# Fitting a helical minibinder to a nucleotidyl transferase domain

A protein surface that mixes hydrocarbon with charge poses a double problem: a partner must cover the nonpolar patches without stranding the polar groups beside them. The site considered here, a helix and its flanking loops on a polymerase nucleotidyl transferase domain-containing protein from Eubacteriales, was such a surface.

Target sequence: MVRKESEIINEIGRLVQSLKKNIKVDSVILFGSYAKGTAVEDSDVDIAVISPEFGQNPLKDKQLIYRTIIKENIEPYFEIHTFTPSELKASNSYFISEIRSTGKKICTDSV

Starting binder, 87 residues: HLSPEELRERANLRLAVRYFEEFIREFQREMREFRDSDPARVAELREIFDDELAEFVARAEKQRARGILDEDLEEAVEDVIARARAQ

The binder's first two helices lay against the site. Every structure described here, and every gain, loss or tie in affinity, was a computational estimate rather than a measurement. Each step made one or more replacements in the reference, the best binder up to that point.

## F23→V

F23, on the binder's first helix, lay against target L59, K62 and Q63. In comparison to the reference, the binder carrying F23→V showed a large loss of predicted affinity. No reliable bound arrangement emerged, so any explanation was tentative, but valine may have been too short to fill the space.

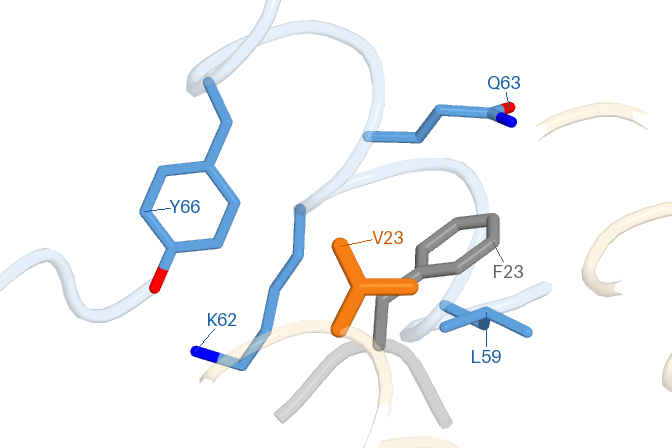
F23→V near target L59, K62, Q63 and Y66, with the old side chain gray, the new one orange and target residues blue. Throughout, dashed lines are the polar contacts of just the one model drawn; the text follows the consensus of the predictions, so the two can differ.

## E30→Q + E55→F

Binder E30 touched target P58, while E55, on the second helix, only grazed target R67. Once E30→Q + E55→F was introduced, the predicted interaction strengthened, and this binder became the reference. Q30 kept its contact, and F55 spread over target Y66, R67 and I70. The added nonpolar contact was a plausible cause, although the two replacements were not separated.

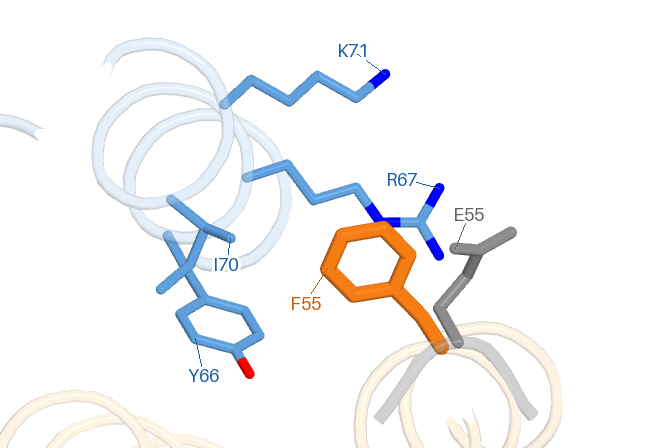
E55→F beside target Y66, R67, I70 and K71.

## I48→S + R59→Y

On the second helix, I48 rested against target L59 and K60, and R59 against target I70. The I48→S + R59→Y variant lost much of its predicted affinity. Y59 still reached I70, but S48 no longer met K60. A small hydroxyl side chain was probably a poor substitute for hydrocarbon there, though either replacement could have contributed.

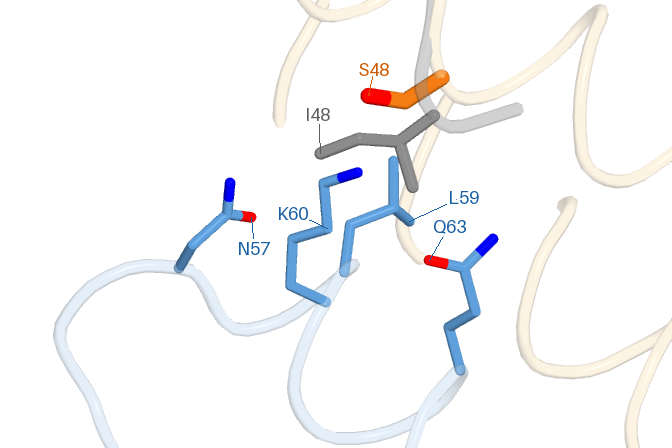
I48→S beside target N57, L59, K60 and Q63.

## Y19→F + Q30→A

Binder Y19 lay against target Y66 and I69 and hydrogen-bonded to the backbone of target F78; Q30 touched target P58. The binder with Y19→F + Q30→A was predicted to underperform the reference. F19, lacking the hydroxyl, retained only Y66, and A30 made no lasting contact. Either loss could explain the decline.

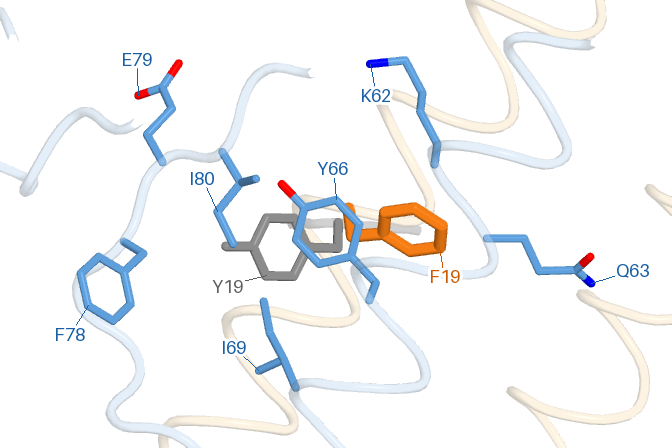
Y19→F near target Y66, I69 and F78.

## R59→A

Binder R59 leaned on target I70. In comparison to the reference, the binder carrying R59→A showed essentially no change in predicted affinity, and the reference was retained. Alanine scarcely reached I70, while contacts elsewhere were both gained and lost. The arginine apparently contributed little on balance.

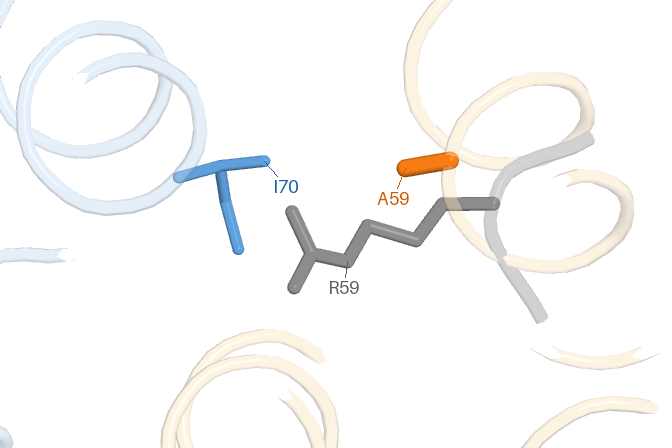
R59→A beside target I70.

## F23→I + R59→Y

Binder F23 now touched target L59 and Q63, and R59 still met target I70. Once F23→I + R59→Y was introduced, the modelled interaction strengthened, and both replacements were carried forward. I23 fitted among target L59, K62 and Y66, while Y59 kept the I70 contact. Isoleucine may have suited this space better than a flat ring, but the credit could not be divided. The earlier loss with R59→Y now pointed more toward its companion, I48→S.

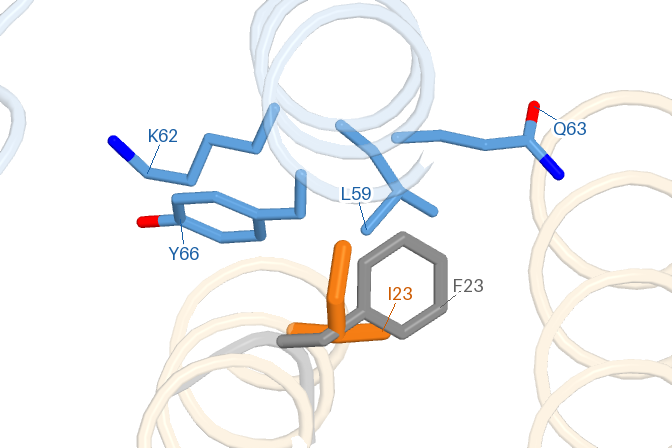
F23→I among target L59, K62, Q63 and Y66.

## R8→L + F49→N

Binder R8 formed a salt bridge with E75 in a target loop, and F49 merely brushed target L59. The R8→L + F49→N variant suffered a large drop in predicted affinity. L8 touched target N73, E75 and P76 but could not pair charges, and N49 made no steady contact. The binder shifted, and its Y19 lost the backbone hydrogen bond. Removing F49 may also have loosened the binder's own packing.

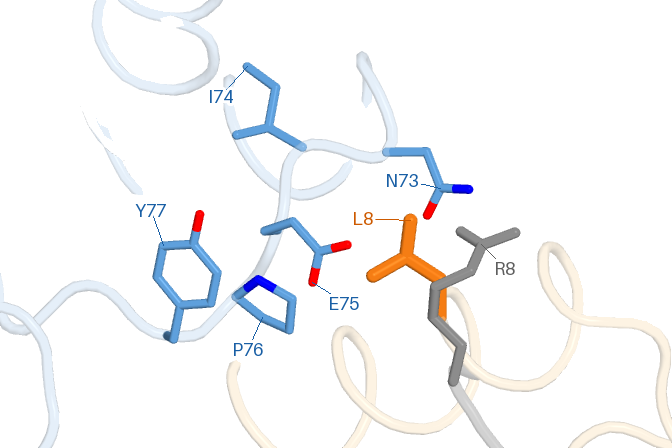
R8→L beside target N73, E75 and P76.

## R41→H + F55→L

Binder R41 hydrogen-bonded to the backbone of target Q56, and F55 lay along target R67 and K71. The binder with R41→H + F55→L fell far below the reference in predicted affinity. H41 only skimmed target Q56 and N57, and L55 hardly met R67. Both smaller side chains seemed to lack the necessary reach.

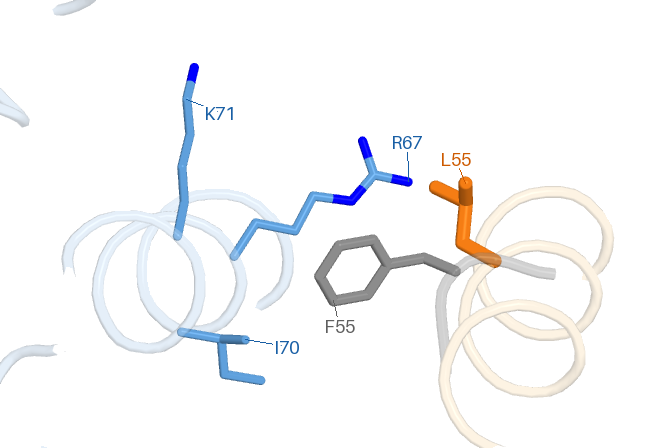
F55→L near target R67, I70 and K71.

## Y19→H + F55→Y

Binder Y19 contacted target Y66, I69, I70 and the F78 backbone, while F55 covered target R67 and K71. In comparison to the reference, the binder carrying Y19→H + F55→Y showed a steep loss of predicted affinity. H19 kept only Y66, whereas Y55 still found R67 and I70. The greater loss of contact made histidine the likelier cause, without clearing Y55.

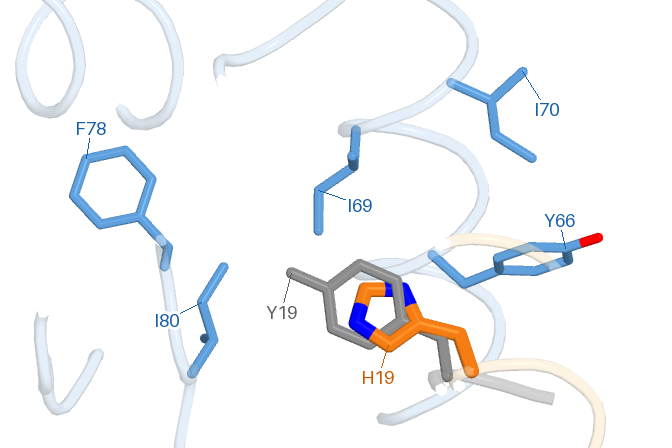
Y19→H near target Y66, I69, I70 and F78.

## Y19→D + Q30→S

Binder Y19 again started out spanning the target's helix and F78 backbone, with Q30 on target P58. Once Y19→D + Q30→S was introduced, the predicted interaction weakened. D19 touched only target Y66, and S30 had no stable partner. Like phenylalanine and histidine, aspartate missed the backbone hydrogen bond, suggesting that tyrosine's length and hydroxyl worked together.

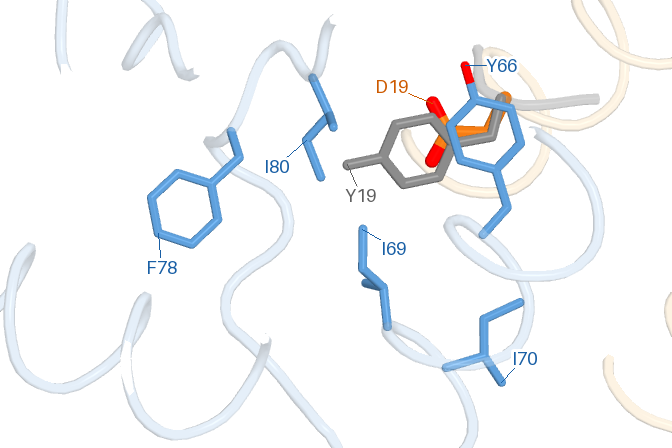
Y19→D near target Y66, I69, I70 and F78.

## E26→K + F49→Y

Binder E26 lay against target P58, L59 and K62, while F49 was barely within reach of target L59. The E26→K + F49→Y variant lost predicted affinity heavily. K26 kept only L59, and Y49 did not engage the target consistently. Placing a positive charge beside target K62 was probably unfavorable, although the added hydroxyl at position 49 may also have mattered.

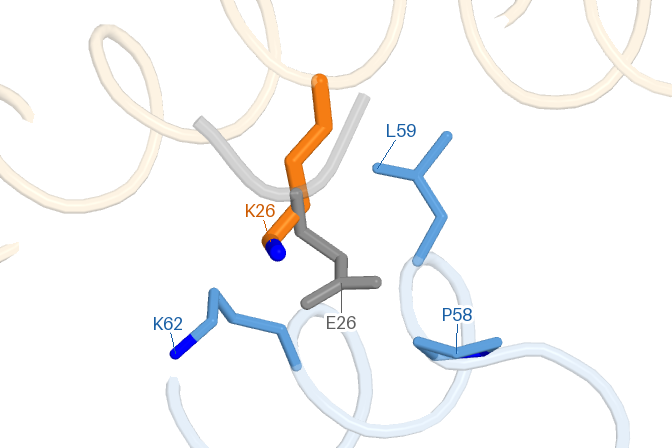
E26→K beside target P58, L59 and K62.

## I23→E + E44→S

Binder I23 sat among target L59, K62 and Y66, and E44 made only slight contact with target N57. The binder with I23→E + E44→S was predicted to underperform the reference by a wide margin. S44 remained peripheral. E23 hydrogen-bonded to target Q63 but left K62 and Y66, and that bond probably could not repay the cost of partly burying a carboxylate.

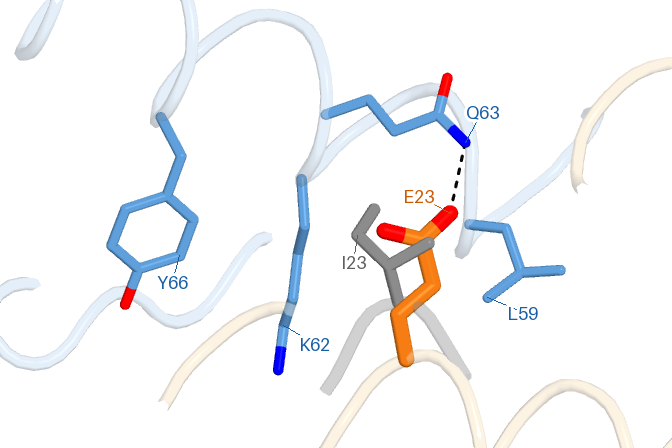
I23→E among target L59, K62, Q63 and Y66.

## I48→Y

Binder I48 bore on target L59 and K60. In comparison to the reference, the binder carrying I48→Y showed a large loss of computed affinity. The ring touched target N57 and K60 but abandoned L59. Together with the serine result, this suggested a position suited to a medium-sized aliphatic group.

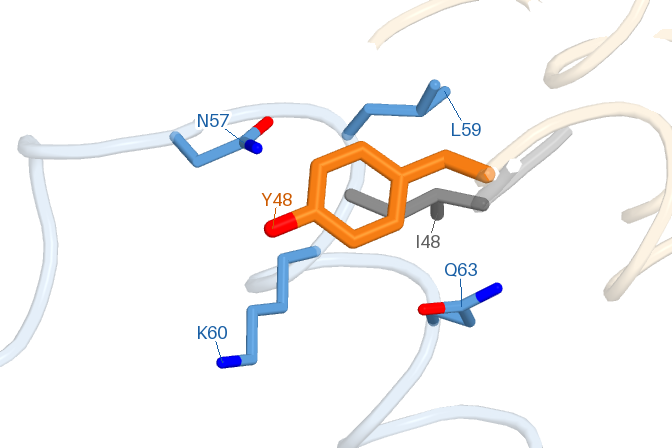
I48→Y beside target N57, L59, K60 and Q63.

## I23→V

Binder I23 bridged target L59, K62 and Y66. Once I23→V was introduced, the predicted interaction weakened sharply. Valine, just one carbon smaller, reached only L59, and binder L45 lost its own contact with that residue. As in the first step, valine appeared to underfill a space that isoleucine or phenylalanine could span.

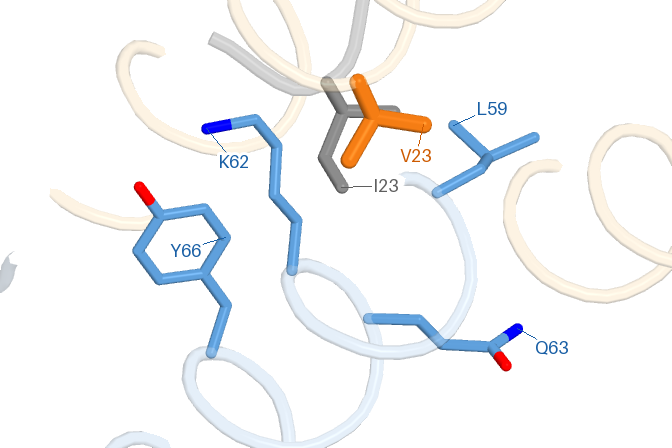
I23→V among target L59, K62, Q63 and Y66.

## L15→Y + I48→V

Binder L15 touched target Y77, and I48 touched target L59 and K60. The L15→Y + I48→V variant lost predicted affinity. V48 kept both partners, while Y15 reached target I69, P76 and the F78 backbone. The contacts did not clearly explain the decline, although binder Y19 lost I69, hinting that the two tyrosines competed for space.

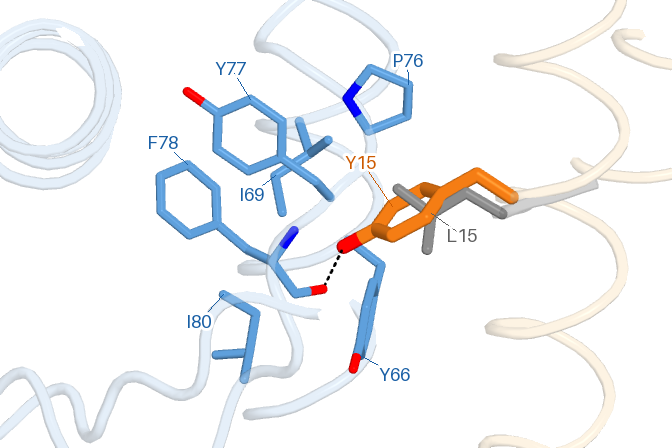
L15→Y near target I69, P76, Y77 and F78.

## E52→F

Binder E52 hydrogen-bonded to target Q63 and formed a salt bridge with target R67. The binder with E52→F was predicted to outbind the reference and took its place. F52 settled against target Q63, Y66 and R67, and binder E26 gained a salt bridge with target K62. Exposed ion pairs compete with water and often yield little net energy, so covering this patch with a ring was probably worth more.

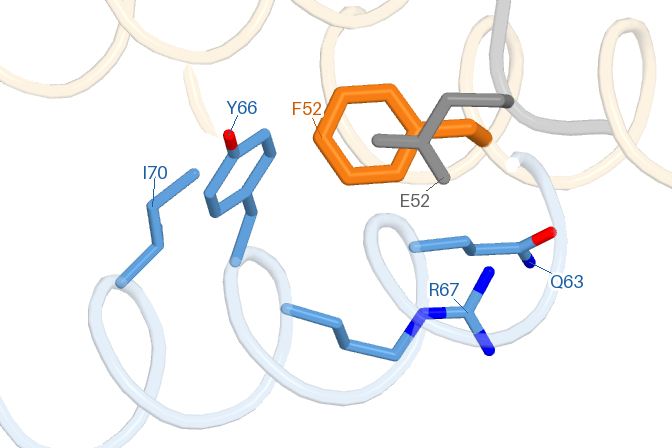
E52→F beside target Q63, Y66, R67 and I70.

## R41→Y

Binder R41 donated a hydrogen bond to the backbone of target Q56. In comparison to the reference, the binder carrying R41→Y showed a loss of predicted affinity. Y41 rested on target N57 without making that bond, and the salt bridge from binder E26 disappeared. Since histidine had also missed the bond, arginine's long, flexible donor seemed better suited to this loop.

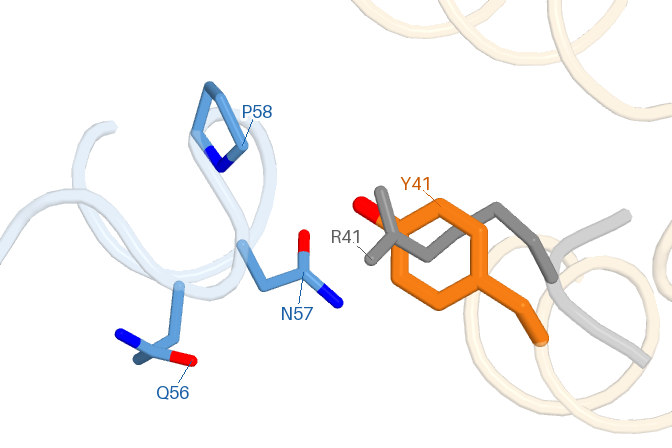
R41→Y beside target Q56, N57 and P58.

## L15→H + E22→R

Binder L15 lay on target P76 and Y77, and E22 on target Y66. Once L15→H + E22→R was introduced, the modelled interaction weakened. H15 hydrogen-bonded to target D44 and the F78 backbone, and R22 paired with target E79. However, the binder shifted, separating its Y19 from target Y66 and its A16 from target I70. The new polar bonds apparently did not make up for the lost packing.

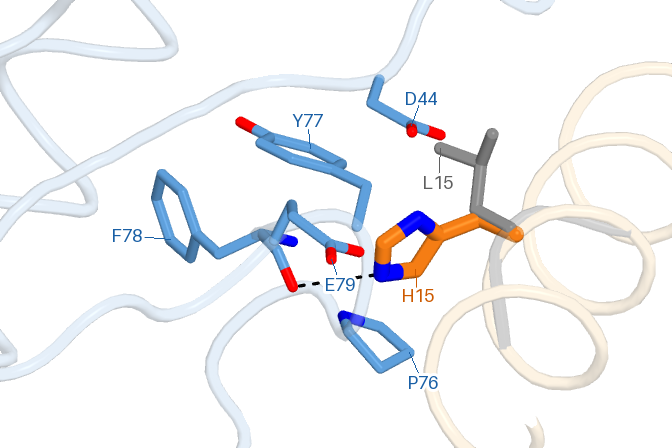
L15→H near target D44, P76, Y77, F78 and E79, with the old binder laid onto the new pose.

## F52→D + Y59→R

Binder F52 covered target Q63, Y66 and R67, and Y59 touched target I70. The F52→D + Y59→R variant fell steeply in predicted affinity. D52 hydrogen-bonded to Y66 and formed a salt bridge with R67, while R59 bonded to the I70 backbone. Despite the double replacement, the result agreed with the earlier indication that position 52 favored a ring over an acid.

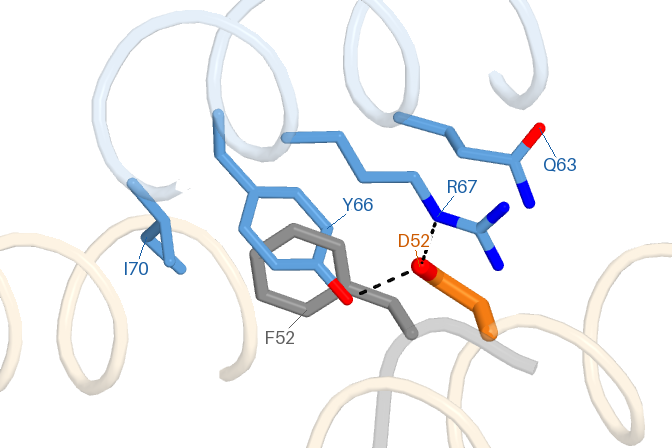
F52→D beside target Q63, Y66, R67 and I70.

## The resulting binder and what the site asked of it

The best design carried F23→I + E30→Q + E52→F + E55→F + R59→Y. It was predicted to bind far better than the starting binder, with a confidently modelled interface.

Final binder: HLSPEELRERANLRLAVRYFEEIIREFQRQMREFRDSDPARVAELREIFDDFLAFFVAYAEKQRARGILDEDLEEAVEDVIARARAQ

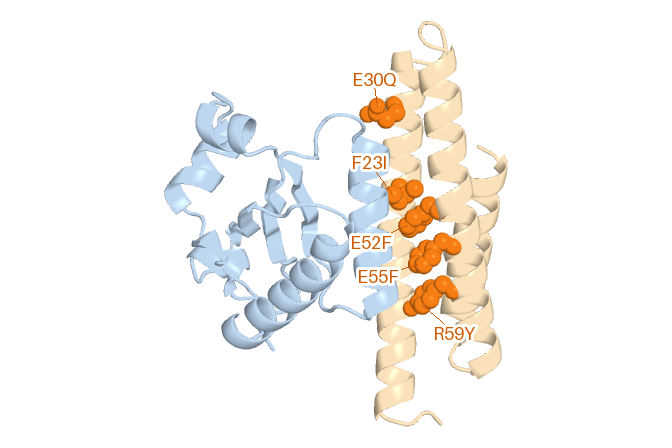
The final complex, with the target pale blue, the binder pale orange and the side chains that differ from the start as orange spheres.

The predictions favored close nonpolar coverage of the target's helix. Isoleucines at binder positions 23 and 48 suited the region around target L59. Phenylalanines at binder positions 52 and 55, with tyrosine at 59, covered the stretch from target Q63 to K71, although only F52 gained in isolation and position 59 had earlier tolerated alanine. Binder Y19 combined ring contacts with a hydrogen bond to the target's F78 backbone, and L15 lay against target P76 and Y77.

Around this core, the models favored keeping binder R8 opposite target E75, binder E26 beside target K62, and binder R41 within reach of the target's Q56 backbone. They disfavored valine at binder position 23 and tyrosine at 41 or 48. On the less certain evidence of paired replacements, they also argued against acids at 19, 23 or 52, serine at 48, lysine at 26, and new polar bonds made at the expense of nonpolar packing.